Fitting an Antibody to a Bacillales DUF2007 Domain

An arginine near the start of a helix, flanked by hydrophobic side chains, marked the binding site on this target, a DUF2007 domain-containing protein from Bacillales. The binder was an antibody Fv, numbered here sequentially along each chain. All structures and effects on binding came from calculation, not experiment.

Target sequence: MGCRCMWIKWVTIHESYGLPRIAQECRRYLEMKGIRVRLLSKQTKKAGHVYTLQVPLAQQEQAKVLLRDFKNTLK

Starting antibody: VH: QVQLVQSGSELKKPGASVRISCKASGYIIEYFAMNWVRQAPGQGLEWMGWIYKSFDVSTYAQAFTGRFVFSLDTSVNTAYLQINSLEAGDTAVYYCAREGYDRQIRFDYWGQGTLVTVSS VL: QSALTQPPSASGSPGQSVTISCTGTSSDVGGYNSVSWYQQHPGSAPKLIIYEVSKRPSGVPDRFSGSKSGNTASLTVSGLQAEDEADYYCSSPLDFIRAVFGGGTKLTVL

The two are predicted to dock like this:
């Protein structure tokens, strides 16, 4: 068998606008809880930037629960 | 181009409620955090908290938990501060302030302020 | 909630320089490179004049400058003009969500 290349099906669990620091802290929170996270940014005319949090499909349900927990820490 | 226009001054009695509006133009209000800042007569600025729709969160400084409620009406691009059970100590100018885009907190645009006077 | 410490007043003559201090702790001013400064004339809303310790928004004259050393940030106003007479407030994050203001400094131009 040749080299086995791992690929991940990435799914979006959250989009936020304008404030990179909250999105970055959310990423850090999820990573500390064992979730693999990809944070993407795209410049937009109306919101400055949009920040997309993506996780592996296999971790989607766990990540959604942790995202809810993170939002609760902001109160 | 970015502008925040607040509702006019209010004269209220203790125990009443007031709702201050902050209408934004030049940007879409739900895409940025809106902060509220209090200034009692002759006193300094006091951060009250913020509302940020992207994370469905309002955070209140400790002194402002309970009677103070932040909200947004995105259909009219307006933020609101409601103060319930008004007390004489609530007499102040209240500002809305937009948090600027960057990694760190700053307040780049301010409303003109709304004076709320609470007297018996 | 702790306020950042500013002198209550400062003064200078036209053309001079004045420095206003803003002292916090290692958890706020010392821990972040995001101290901001606001100018407030009587009857008016505050206006952002310095952010990220030393950066000026567009339209703010370069005679306003900011710096930080340890737990103390400083605003320097050089070439004082009559219109600089105002209250000045510093602000710092307390964490990634919360912010705090200094107590304010009344700057008088003599």
């Amino acid at each position: 068998m040749g080299c086995r290349c791992m690929w991940i099906k990435w799914v979006t669990i959250h989009e936020s606008y304008g404030l990179p620091r909250i999105a970055q802290e959310c990423r850090r929170y999820l990573e500390m809880k064992g979730i693999r996270v990809r944070l993407l940014s795209k410049q937009t005319k109306k919101a400055g930037h949009v920040y997309t949090l993506q996780v592996p499909l296999a971790q989607q349900e766990q990540a959604k629960v942790l995202l809810r927990d993170f939002k609760n820490t902001l109160k | 181009q970015v502008q925040l226009v607040q509702s006019g001054s209010e004269l209220k009695k203790p125990g009443a409620s007031v709702r201050i509006s902050c209408k934004a133009s030049g940007y879409i209000i739900e895409y940025f955090a809106m902060n509220w800042v209090r200034q009692a007569p002759g006193q300094g600025l006091e951060w009250m908290g913020w509302i940020y729709k992207s994370f469905d969160v309002s955070t209140y400084a400790q002194a402002f938990t309970g009677r103070f409620v932040f909200s947004l009406d995105t259909s009219v691009n307006t933020a609101y501060l409601q103060i319930n059970s008004l007390e004489a100590g609530d007499t102040a100018v209240y500002y809305c302030a937009r948090e600027g885009y960057d990694r760190q907190i700053r307040f780049d645009y301010w409303g003109q302020g709304t004076l709320v006077t609470v007297s018996s | 909630q702790s306020a950042l410490t500013q002198p209550p007043s400062a003064s200078g003559s036209p053309g001079q320089s004045v420095t206003i201090s803003c002292t916090g702790t290692s958890s706020d001013v010392g821990g972040y490179n995001s101290v901001s400064w606001y100018q407030q004339h009587p009857g008016s809303a505050p206006k952002l004049i310095i952010y990220e310790v030393s950066k000026r928004p567009s339209g703010v004259p370069d005679r306003f400058s900011g710096s930080k050393s340890g737990n103390t940030a400083s605003l320097t106003v050089s070439g004082l003009q009559a219109e600089d007479e105002a209250d000045y407030y510093c602000s710092s994050p307390l964490d990634f969500i919360r912010a705090v203001f200094g107590g304010g400094t009344k700057l008088t131009v003599l």

That arginine, target Arg21, formed a salt bridge with heavy-chain Glu99 and a hydrogen bond with the backbone of light-chain Phe96. Nearby, the heavy-chain CDR-H2 loop lay against the target's strand residues His14 to Tyr17, loop residue Leu19 and helical residues including Ile22 and Leu74. Each candidate was compared with the template, the best design up to that point, initially the starting antibody.

The first candidate, heavy-chain Y31H with Y52V, was predicted to impair binding. Tyr31 had rested on target Tyr17 and Ala47, while Tyr52 had covered Leu19 and Ile22 and hydrogen-bonded to the Tyr17 backbone. Valine cannot make that bond, but the complex could not be modelled reliably, leaving the cause uncertain.

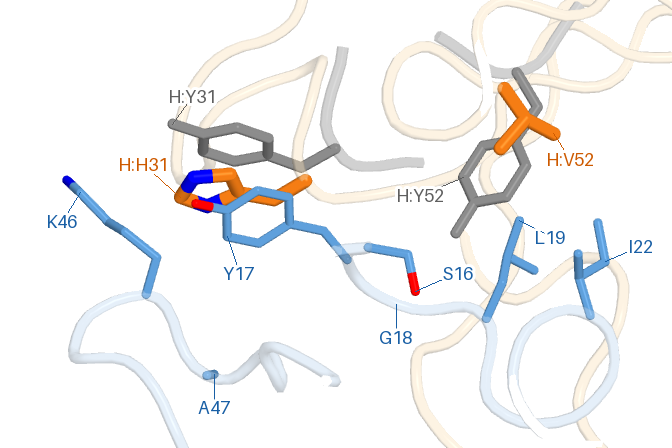
Heavy-chain Y31H and Y52V near target Tyr17, Leu19 and Ala47, with old side chains gray, new ones orange and target residues blue. In every panel, a dashed line is a polar contact in that particular model; only those that persist from model to model count as bonds in the text.

Heavy-chain F32M with V57F was expected to hurt greatly. Phe32 had touched target Ala47, and Val57 had sat against Leu74 and Lys75. A ring at position 57 may have been too bulky, though no dependable structure emerged to show it.

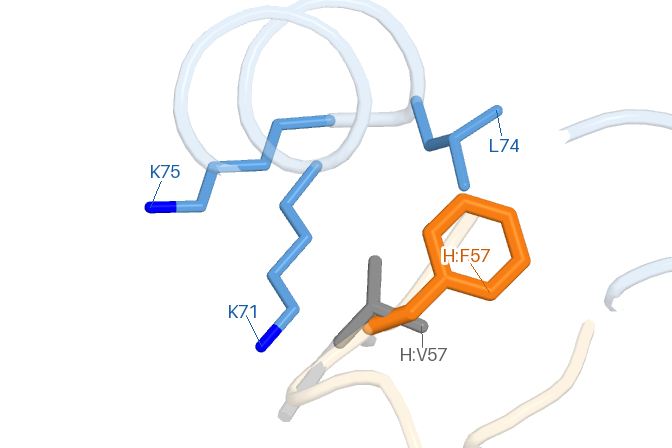
Heavy-chain V57F beside target Lys71, Leu74 and Lys75.

With heavy-chain V57M and Q104Y, predicted affinity was lower. Met57 kept target Leu74 and traded Lys75 for Lys71, while position 104 only grazed Arg21 with either side chain. Heavy-chain Trp50 and Glu99 lost their packing on target Leu19, and Phe32 left Ala47, which perhaps accounted for the decline.

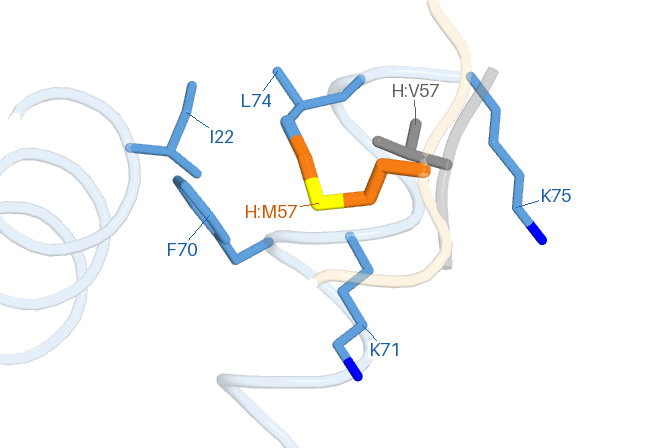
Heavy-chain V57M near target Lys71, Leu74 and Lys75.

Heavy-chain Y31L and T59K were predicted to impair binding severely. They removed the ring that lay on target Tyr17 and the threonine that hydrogen-bonded to the backbone of target Leu74. Where the replacements would sit remained unresolved.

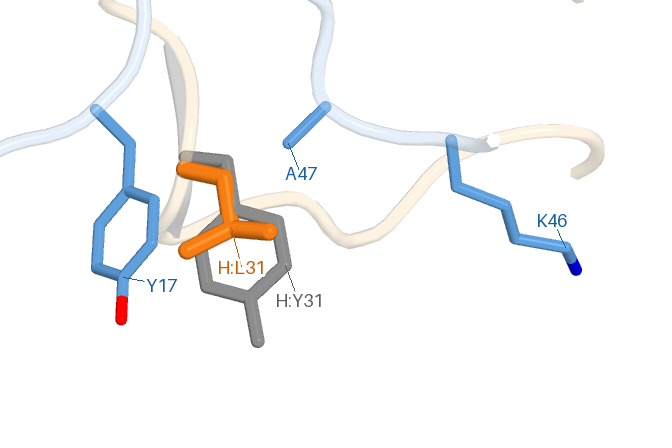
Heavy-chain Y31L near target Tyr17, Lys46 and Ala47.

Pairing heavy-chain F32K with T59A was also expected to hurt. Lys32 gave up target Ala47 and merely brushed Gly18 and Leu19. Ala59, lacking a hydroxyl, lost the bond to target Leu74. Each edit thus removed an interaction and offered little in return.

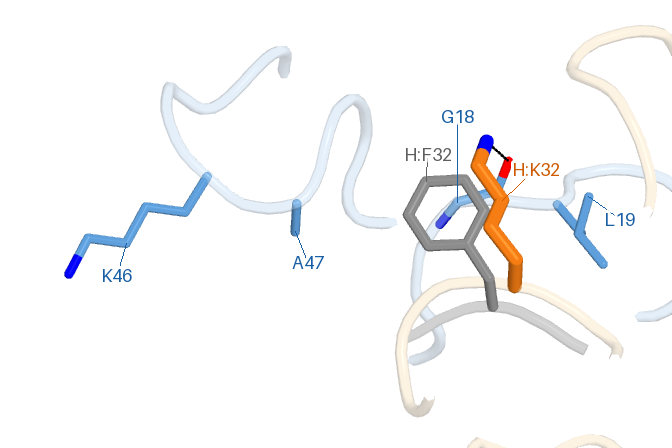
Heavy-chain F32K near target Gly18, Leu19 and Ala47.

Predicted affinity fell with heavy-chain Y52V and T59Q. Both original side chains had hydrogen-bonded to the target backbone, at Tyr17 and Leu74 respectively. Such bonds depend on precise reach, which a shorter or longer side chain can upset, but the model was too uncertain to confirm this. The starting antibody remained the template.

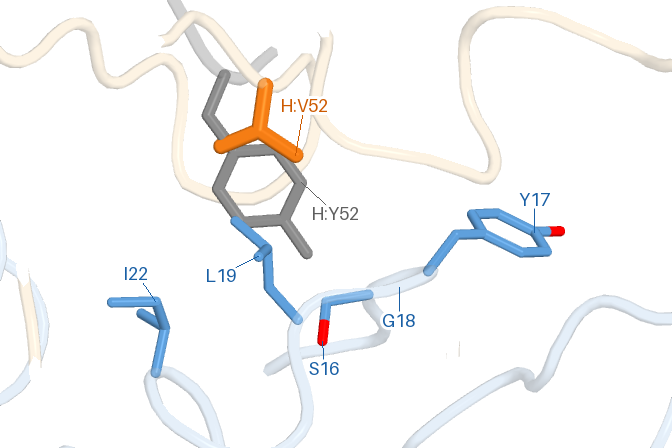
Heavy-chain Y52V near target Tyr17, Leu19 and Ile22.

Heavy-chain S54Q with F55W was predicted to improve binding. Gln54 preserved serine's hydrogen bonds to target His14 and the Tyr17 backbone and added packing on Tyr17. Phe55 had occupied a largely hydrophobic pocket lined by target His14, Ser16, Ile22, Cys26, Phe70, Lys71 and Leu74. Trp55 let go of Leu74 but reached Ala23 and Leu53 and hydrogen-bonded to Ser16. Heavy-chain Tyr52 also gained a bond to the target Leu19 backbone.

Tryptophan's larger ring and polar NH plausibly suited a pocket with a serine in its wall, although the two edits were never separated. Both were carried into the new template.

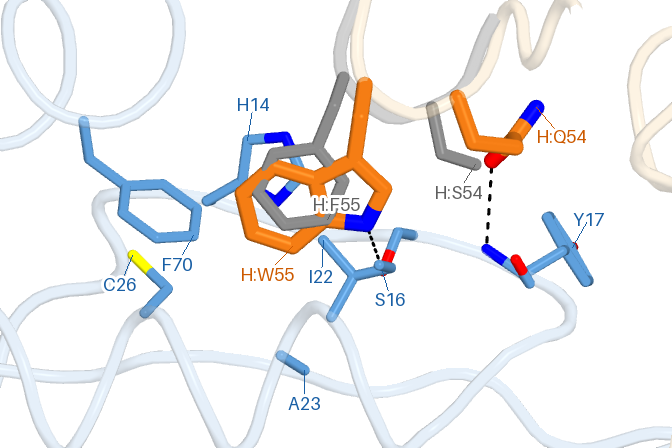
Heavy-chain S54Q and F55W among target His14, Ser16, Tyr17, Ile22, Ala23, Cys26 and Phe70.

On this template, heavy-chain Y52I with S58R gave much lower predicted affinity. Ile52 still touched target Leu19 but could not bond to the Tyr17 and Leu19 backbone, and Arg58, like the serine, hardly engaged the target. Heavy-chain Trp55 lost target Leu53 and its bond to Ser16, suggesting that the disturbance had spread into the pocket.

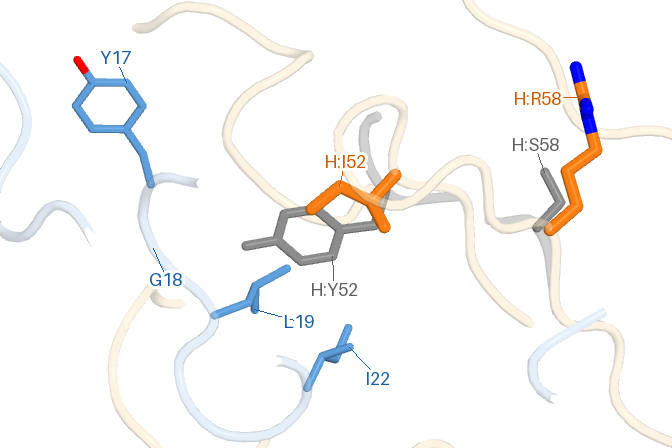
Heavy-chain Y52I and S58R, with target Tyr17, Gly18, Leu19 and Ile22.

Heavy-chain Y52G with V57M was expected to hurt badly. Glycine left position 52 without any lasting contact with the target. Met57 added target Ile22 to its packing on Leu74, but this apparently could not make up for the missing ring and its hydrogen bonds.

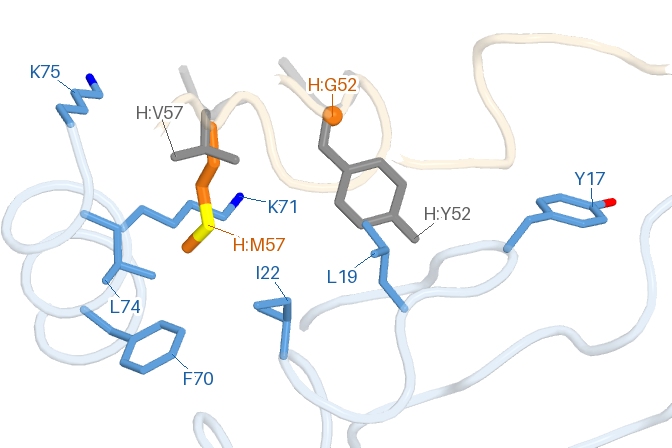
Heavy-chain Y52G and V57M near target Tyr17, Leu19, Ile22 and Leu74.

Combining heavy-chain Y52F with light-chain F96E was predicted to impair binding sharply. The first edit deleted a hydrogen-bonding hydroxyl. The second replaced a ring that had lain on target Ile22, Glu25, Phe70 and Leu74. A carboxylate would be poorly suited to these hydrophobic residues and repelled by Glu25, but without a trustworthy structure this remained an inference.

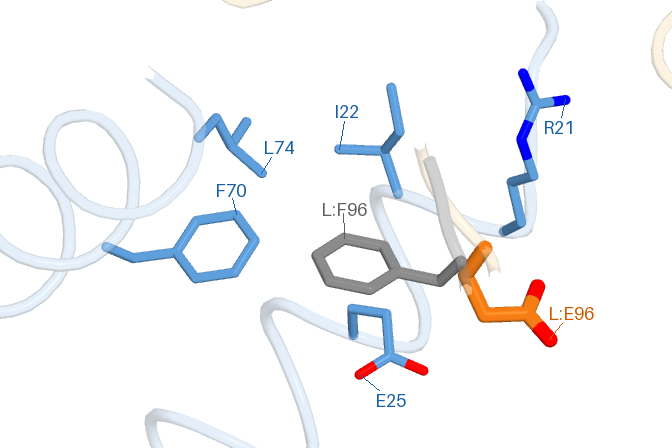
Light-chain F96E near target Arg21, Ile22, Glu25, Phe70 and Leu74.

For heavy-chain Y31H with Y52R, predicted affinity was far lower. His31 stayed on target Tyr17, and Arg52 kept the Tyr17 backbone bond and Leu19 packing, though not the bond to Leu19. Heavy-chain Trp55 again lost target Ser16 and Leu53. A long, charged side chain may have unsettled the loop despite offering a hydrogen bond. The template was unchanged.

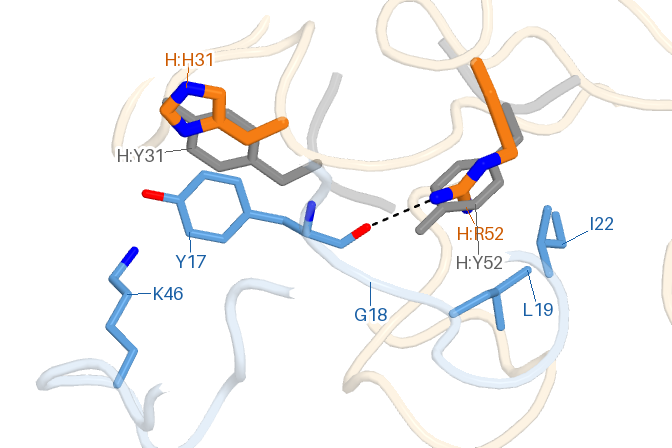
Heavy-chain Y31H and Y52R near target Tyr17, Gly18, Leu19 and Ile22.

Heavy-chain Y52H with Y101P was expected to help. His52 kept the same contacts that arginine had, but with a compact ring. Tyr101, which in the template lay on target Ala47 and Gly48, became a proline that only skimmed Pro20. Heavy-chain Ala33 now met target Leu19, and Trp50 met Arg21. Heavy-chain Trp55 lost some packing but kept its bond to target Ser16 and added one to the Gly18 backbone.

The smaller side chains may have let the antibody settle more snugly around the target loop, though neither edit could be credited alone. This candidate became the template.

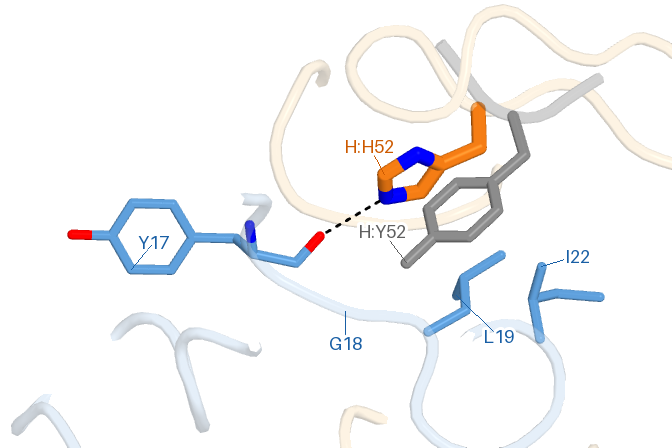
Heavy-chain Y52H beside target Tyr17, Gly18, Leu19 and Ile22.

Heavy-chain Y31Q and F32L were predicted to impair binding. Gln31 held target Tyr17 but lost Ala47, which Leu32 still touched. The contacts changed too little to explain the result fully, although broad aromatic rings may have covered this edge better.

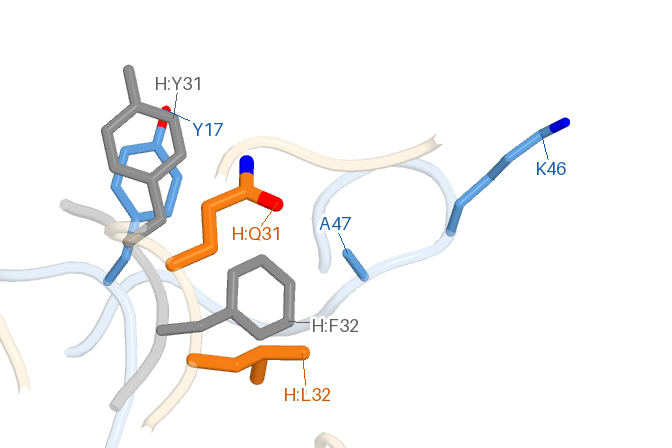
Heavy-chain Y31Q and F32L near target Tyr17, Lys46 and Ala47.

Predicted affinity dropped steeply with heavy-chain W55L and D102M. Asp102 had scarcely reached target Pro20, whereas Trp55 had filled the pocket and bonded to Ser16 and Gly18. The smaller, wholly nonpolar leucine was therefore the likelier cause, but no reliable binding arrangement was found.

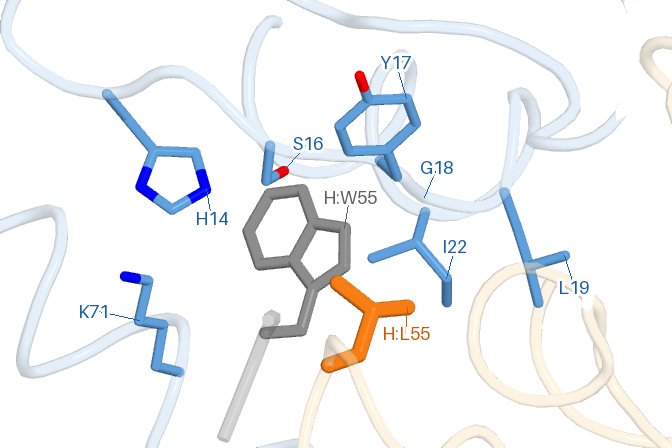
Heavy-chain W55L near target His14, Ser16, Gly18, Leu19, Ile22 and Lys71.

Heavy-chain D102E with light-chain F96L was expected to hurt. Glu102 remained peripheral, near target Pro20. Leu96 kept the backbone bond to target Arg21 and contact with Ile22 and Glu25, but no longer reached Phe70 or Leu74. Hydrophobic character alone seemed insufficient without the span of the ring, and the template was retained.

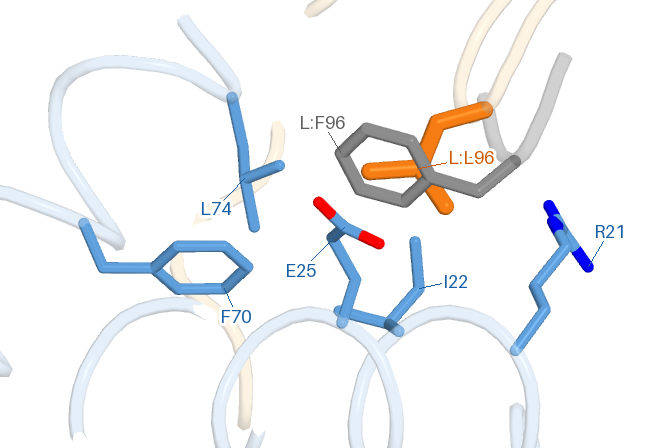
Light-chain F96L near target Arg21, Ile22, Glu25, Phe70 and Leu74.

The best design overall carried heavy-chain Y52H, S54Q, F55W and Y101P. Its predicted binding was far better than that of the starting antibody, with moderate confidence in the modelled interface.

Final antibody: VH: QVQLVQSGSELKKPGASVRISCKASGYIIEYFAMNWVRQAPGQGLEWMGWIHKQWDVSTYAQAFTGRFVFSLDTSVNTAYLQINSLEAGDTAVYYCAREGPDRQIRFDYWGQGTLVTVSS VL: QSALTQPPSASGSPGQSVTISCTGTSSDVGGYNSVSWYQQHPGSAPKLIIYEVSKRPSGVPDRFSGSKSGNTASLTVSGLQAEDEADYYCSSPLDFIRAVFGGGTKLTVL

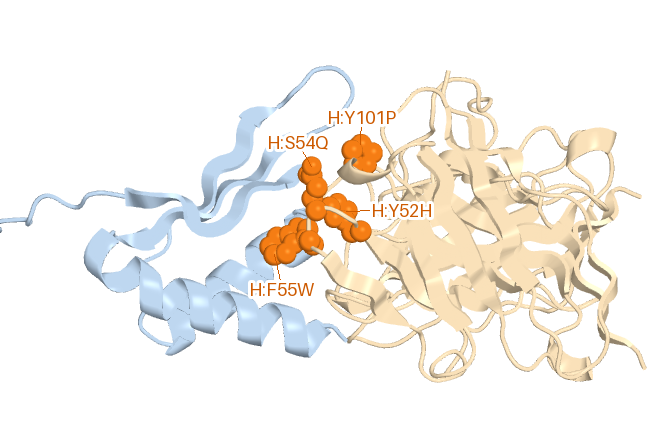
The final complex, with the target pale blue, the antibody pale orange and side chains that differ from the start as orange spheres.

Because the edits came in pairs, preferences at single positions were inferred. The predictions favored a large aromatic with a hydrogen-bond donor at heavy-chain position 55, filling the target pocket around Ile22 and bonding to Ser16 and Gly18. Beside it, they favored polar side chains able to bond to the target Tyr17 backbone: glutamine at heavy-chain 54 and a polar ring at 52, histidine in the best design, where it accompanied Pro101.

The best design also retained heavy-chain Trp50 over target Leu19, Glu99 opposite Arg21, and the aromatic rings at 31 and 32 near Tyr17 and Ala47. Around target Leu74, the predictions favored compact heavy-chain Val57, hydrogen-bonding Thr59 and the broad ring of light-chain Phe96. The changes to avoid, on this evidence, were nonpolar residues, glycine or arginine at heavy-chain 52, larger side chains at 57, loss of threonine at 59, leucine at 55, and leucine or an acid at light-chain 96.